# Exploring a minibinder's interface with YbeY

The target is endoribonuclease YbeY from Bacillus anthracis: MSLLIDFIDETEEVKEEYVNLIREILGKAAQMEKIEDGAELSVTFVDNERIREINRDYRDKDQPTDVISFAMEEMGEGEMEIVGVEMPRMLGDLIISIPRAKEQAEEYGHSFDRELGFLALHGFLHLLGYDHMTEEDEKEMFGRQKEILEAFGLGR

The starting design is a 65-residue minibinder: MKVEVDITAIDKETGEKVYKTFTFDVDDKEDRDDFRKLLYSKPYRKYRGIAKYLFYLWRKLRRER

Modelled complex:
């Protein structure tokens, strides 16, 4: 068992084929990043109003966006630790705006599945810590994204 | 489906144990949103471990339902 992804589609318009594509893309990414078996994350598909609410309520940014990544931070000062339970590694949560993905696909001249796959992969790499980088590290991240997308015939 | 879960948590800095019982509904997206807020919002940082487990259970039980 490699990567477990809980998909939650609040738009009710994301076809199963897109969910399966994201599962495969992120599974490949997890393998390449050497993520241990049994790690979990969630992916929630929402509209622009909902992602704006989430951005405002959790990050104090009252604006829509295309993807939000909630990375599971390491335990910090003063946190409480649950005892007597076993949990898988929780990577975090991705929130993706479907209308924004469609809009960007048209804007960039890409298929919707390519844009959706890119947003999911981009958000996933941010969960893994690729977001606090020098310009050099940012190039490495984009190179990794390109490599993975090309493996699924979604390069460019 | 309503779920009741008992937890034991320890404050890592003080060693104090806390025993709490939580209830949630796997059919209630507001419970998911509450756990997500507790998990990722800065004011609730102390309770992230508890929120993490409750959110995990909410997802797991919904998936298995």

The target site includes an exposed backbone stretch from E79 to V83, with hydrophobic M80, I82, V85 and M87 along and beyond it. Elsewhere the target offers Y58, F70 and M72 for packing, the acids D6, E10, E40 and D93, and basic R50. The binder pairs its first strand with the exposed backbone and lays its two helices across the site.

All structures and binding changes here are computed predictions, with nothing measured in the lab. Each mutant is made from, and compared with, the best design so far: the incumbent.

## S to L at position 41, K to R at 46, R to N at 63

The modelled interaction is essentially unchanged, so the starting design stays. In the loop between the binder's helices, L41 rests against target Y58, which serine only grazes. R46 keeps the backbone hydrogen bond to target M80 but loses the packing there. On the second helix, N63 replaces a salt bridge to target D6 with a hydrogen bond and leaves target L4. Gains and losses may cancel.

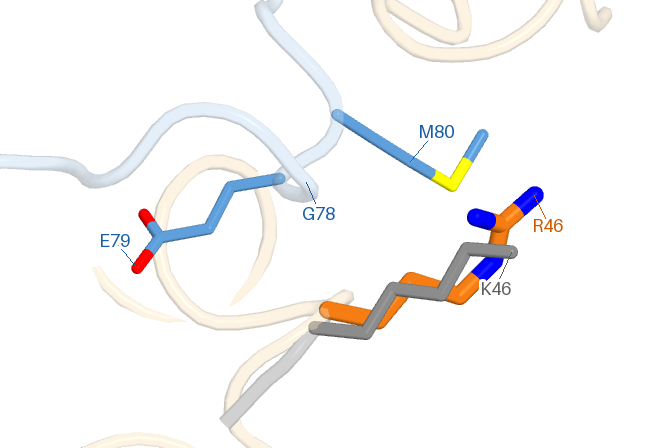
K to R at position 46, with the old side chain gray, the new one orange, and target G78, E79 and M80 blue. Only one of the repeated predictions is pictured each time, with dashes for its possible hydrogen bonds; the text counts only contacts that most of the models share.

## R to Y at position 36, Y to F at 40, G to P at 49

This mutant comes out about level in the prediction and is set aside. On the binder's first helix, F40 still meets target F70 but, lacking a hydroxyl, loses the hydrogen bonds to target D93 and the F70 backbone. Y36 now bonds to D93 and lies against target Y58, possibly compensating. On the second helix, P49 adds packing with target E79, M80 and I82.

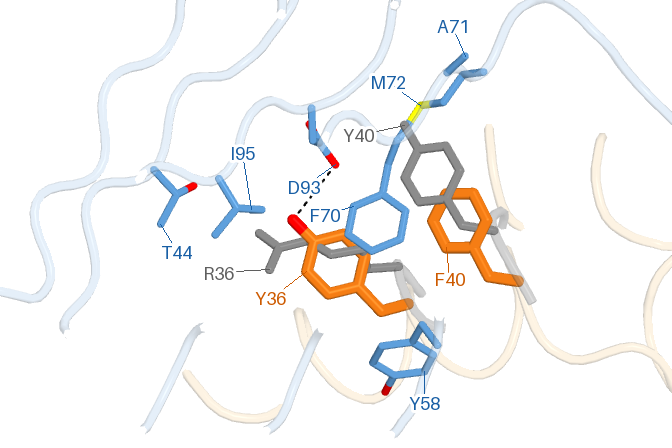
Y to F at position 40 and R to Y at 36, near target Y58, F70 and D93.

## L to G at position 39, S to K at 41, Y to L at 53

The combination is predicted to destabilize the complex and is dropped. In the incumbent, binder L39 touches target M72, S41 grazes target Y58, and Y53 covers target I82, V85 and M87. Lost hydrophobic bulk could be responsible, but the mutant cannot be placed reliably, so its contacts are unknown.

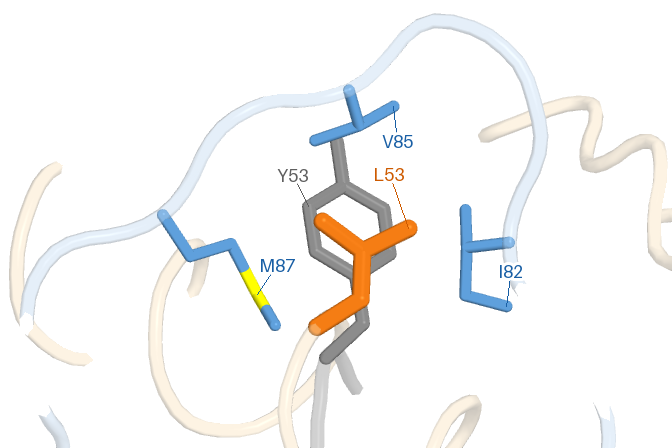
Y to L at position 53, with target I82, V85 and M87.

## Y to I at position 53

This lone substitution on the second helix is computed to be unfavorable, leaving the incumbent in place. Isoleucine meets the same target residues as tyrosine: I82, V85 and M87. Contact partners alone therefore do not explain the result. A broad ring may cover this patch better than a short, branched side chain.

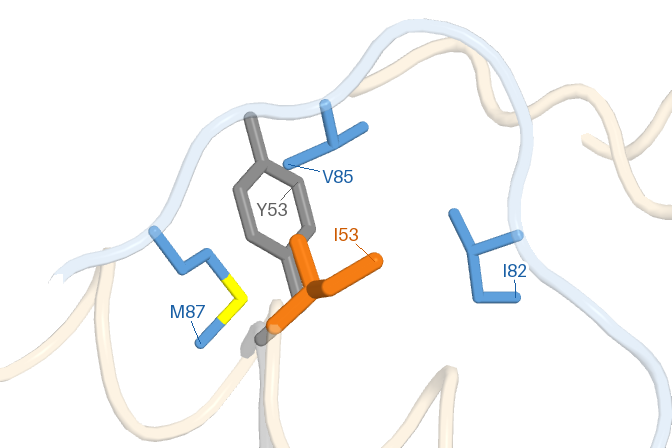
Y to I at position 53, beside target I82, V85 and M87.

## R to N at position 48

Predicted binding hardly moves, and arginine stays. From the second helix, binder R48 forms salt bridges with target E73 and E79. N48 gives these up, instead hydrogen bonding to the backbone of target M75 and touching target E77. The bridges appear replaceable, perhaps because water screens exposed charges.

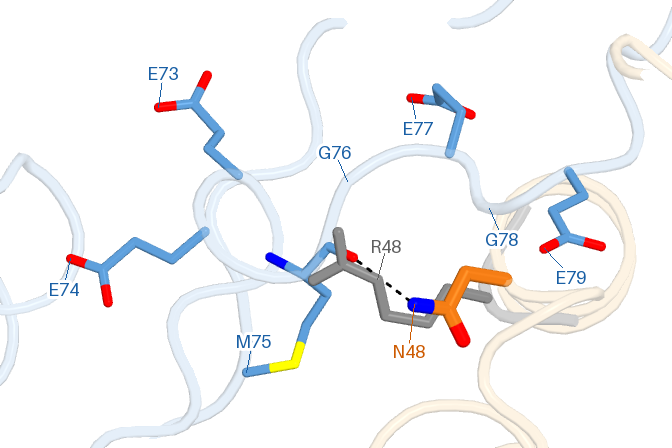
R to N at position 48, along target E73 through E79.

## L to V at position 39, S to K at 41, R to K at 45

The modelled interaction gets slightly stronger, and this mutant becomes the incumbent. Binder V39 preserves the packing with target M72, while the longer K41 reaches target D57 and Y58. In the same loop, K45 only skims target E79, where arginine sits snugly. The extra reach at 41 may help, but the small gain cannot be assigned to one substitution.

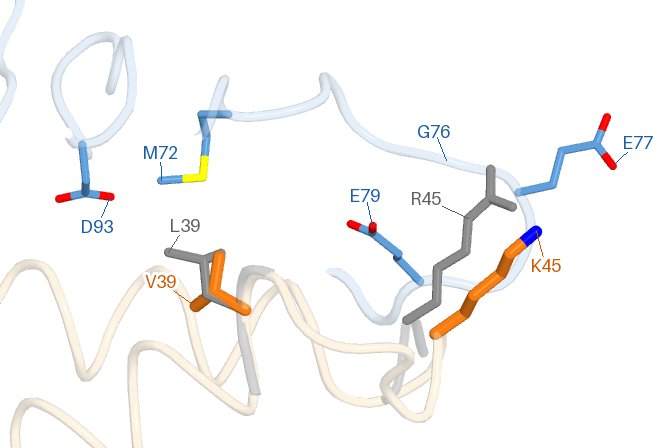
R to K at position 45 and L to V at 39, with target M72, E77 and E79.

## R to P at position 32, R to F at 36, Y to K at 40

These first-helix substitutions are expected to reduce affinity and are discarded. No trustworthy arrangement of the complex emerges. The mutant removes binder R32, which pairs with target E10, R36, which touches target Y58, and Y40, which nestles among target Y58, F70 and M72 while bonding to D93. Proline may also distort the helix.

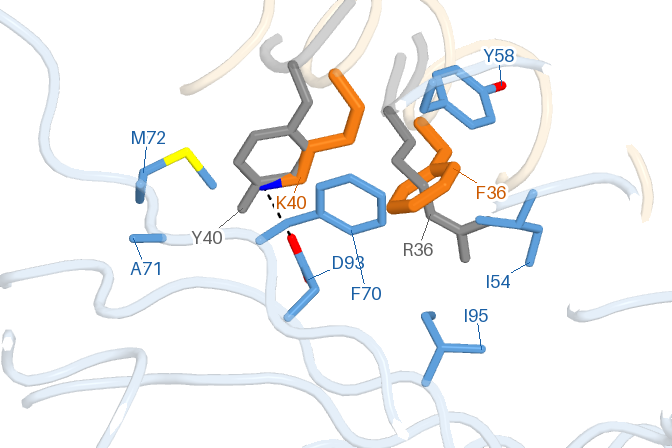
Y to K at position 40 and R to F at 36, with target Y58, F70, M72 and D93.

## R to S at position 63

Serine comes out behind in the prediction, so arginine remains. Near the binder's end, R63 lies against target L4 and D6 and forms a salt bridge with target E40. S63 scarcely reaches D6. Reach to these acids seems useful: the earlier asparagine retains a hydrogen bond to D6, although its companion substitutions cloud the comparison.

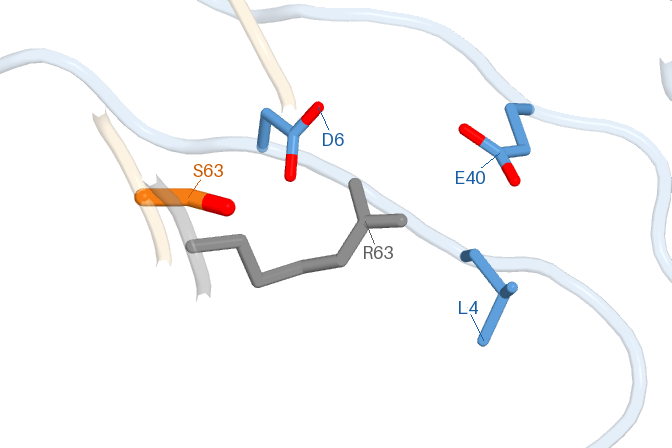
R to S at position 63, near target L4, D6 and E40.

## Y to L at position 53

With leucine alone, the modelled interaction gets weaker, and the incumbent holds. Like isoleucine, it still contacts target I82, V85 and M87. Leucine suits helices well, so the shared shortcoming is more plausibly the missing ring than poor helix formation.

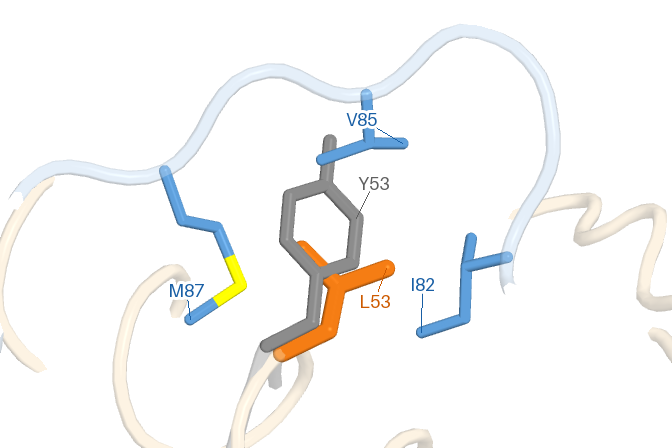
Y to L at position 53, facing target I82, V85 and M87.

## G to I at position 49

This substitution is predicted to stabilize the complex and is carried forward. Glycine, early in the binder's second helix, only brushes target M80 and I82. I49 packs against both and against target E77, with which it also makes a backbone hydrogen bond. Filling space beside hydrophobic residues probably helps, even as binder R48 loses its salt bridges. Proline also adds packing here, without a net gain, but that earlier mutant carries other changes.

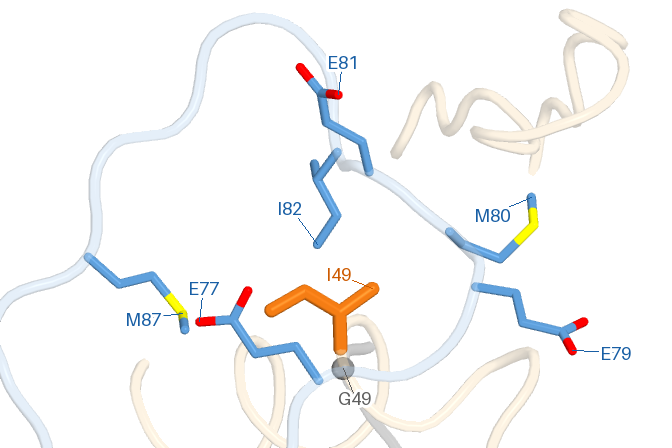
G to I at position 49, among target E77, M80, I82 and M87.

## D to Q at position 33

The change is computed to be roughly neutral and is not kept. On the first helix, binder D33 forms a salt bridge with target R50, whereas Q33 makes only glancing contact. Neighboring R32 trades its bridge to target E10 for packing with target I8. Neither charge pair looks essential in this setting.

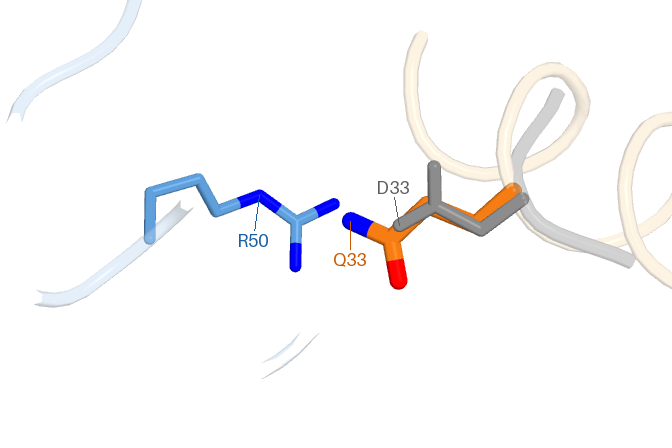
D to Q at position 33, opposite target R50.

## E to K at position 13, Y to S at 19, L to G at 38

This mutant comes out ahead in the prediction and takes over as incumbent. The positions lie in a binder loop, the second strand and the first helix, respectively, and none touches the target consistently before or after. Elsewhere, binder I49 gains target M87 and loses its backbone bond to E77, while binder V18 and Y47 leave target M80. These contacts offer no clear explanation, though K13 might suit the acidic site at long range.

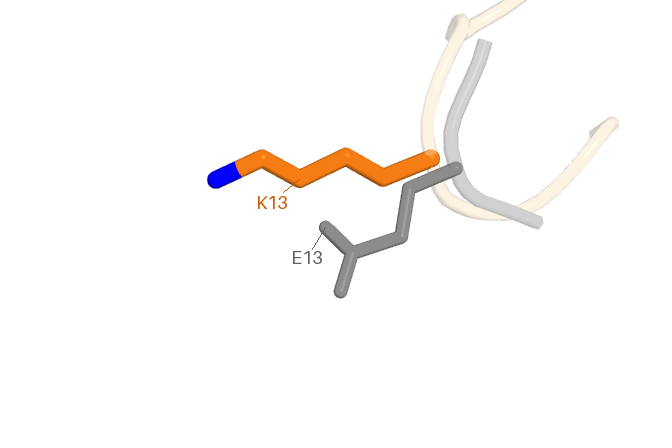
E to K at position 13, with no target residue close enough to draw.

## D to E at position 33

Lengthening this acid is expected to reduce affinity, so aspartate stays. Binder E33 keeps the salt bridge to target R50, but binder K12 loses contacts with target G78, E79 and M80. Since similarly sized glutamine is tolerated in the previous incumbent, length alone is an unlikely cause. Maintaining the bridge with a longer side chain may nudge the binder out of position.

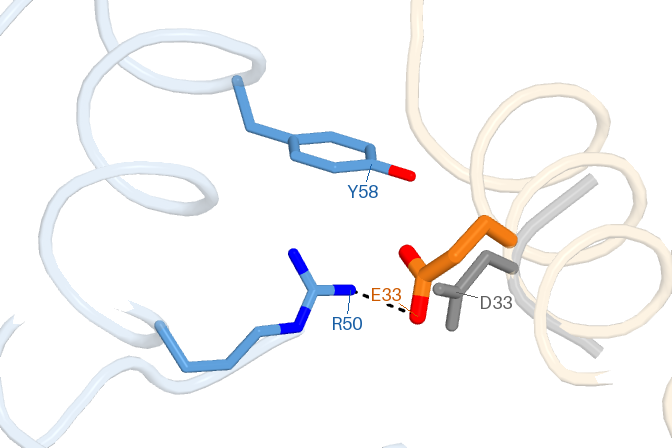
D to E at position 33, beside target R50 and Y58.

## K to Y at position 29, R to K at 32, I to L at 50

The modelled interaction gets much weaker, and the mutant is rejected. Binder K29 and R32 both contact target E10. Afterward, Y29 has no stable partner and K32 pairs with target D6. On the second helix, L50 packs more fully against target I82, but the whole binder shifts, making individual effects hard to separate.

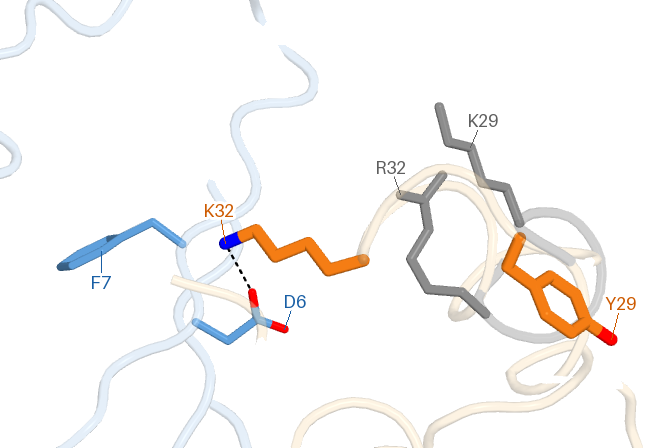
R to K at position 32 and K to Y at 29, near target D6 and F7, with the old binder overlaid on the new pose.

## R to I at position 32, I to G at 49, Y to L at 53

This set is computed to be strongly unfavorable, and the incumbent stands. Binder I32 cannot keep the salt bridge to target E10. G49 surrenders packing with target M80, I82 and M87, while L53 retains tyrosine's partners without its ring. Thinning both side chains over one hydrophobic patch plausibly hurts, consistent with the single substitutions at 49 and 53.

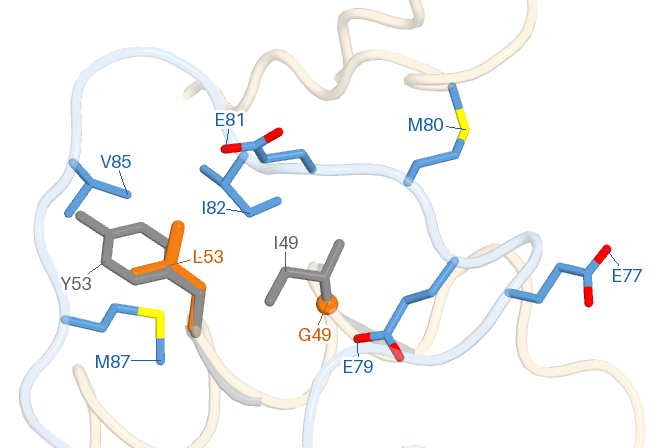
Y to L at position 53 and I to G at 49, with target M80, I82, V85 and M87.

## The resulting design

The best design overall is: MKVEVDITAIDKKTGEKVSKTFTFDVDDKEDRDDFRKGVYKKPYKKYRIIAKYLFYLWRKLRRER

It carries K13, S19, G38, V39, K41, K45 and I49. It comes out far ahead of the start in the prediction, with moderate confidence in the modelled interface.

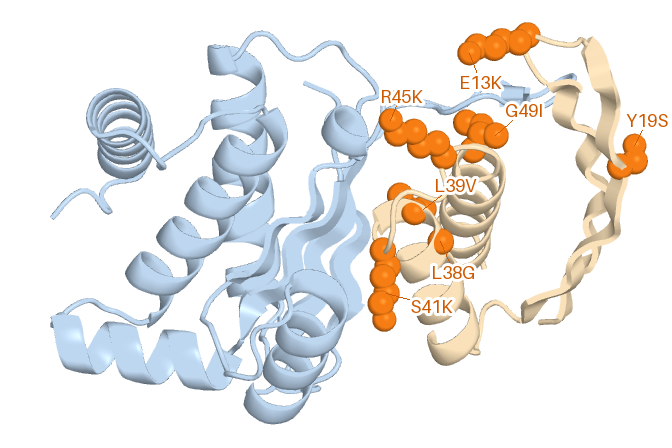
The final complex, with the target pale blue, the binder pale orange, and side chains that differ from the start as orange spheres.

## What YbeY wants from a binder

The predictions most clearly favor generous coverage of target M80, I82, V85 and M87. Binder position 49 does better with isoleucine than glycine, and 53 with tyrosine than leucine or isoleucine. Alongside them, binder T8, I10 and K12 pair with the target's backbone.

The favored design also sets binder V39 against target M72, K41 against target Y58, and Y40 among target Y58, F70 and D93, though none is tested alone. Long, basic side chains suit the acidic patch: binder R59 bridges target D6 and D93, and R63 bridges target D6 and E40. The salt bridges from binder positions 33 and 48 appear more negotiable.

The predictions argue against shrinking binder positions 49 or 53, serine at 63, and glutamate at 33. Every mutant replacing binder R32 also falls behind, always alongside other substitutions, so keeping that arginine is the cautious choice.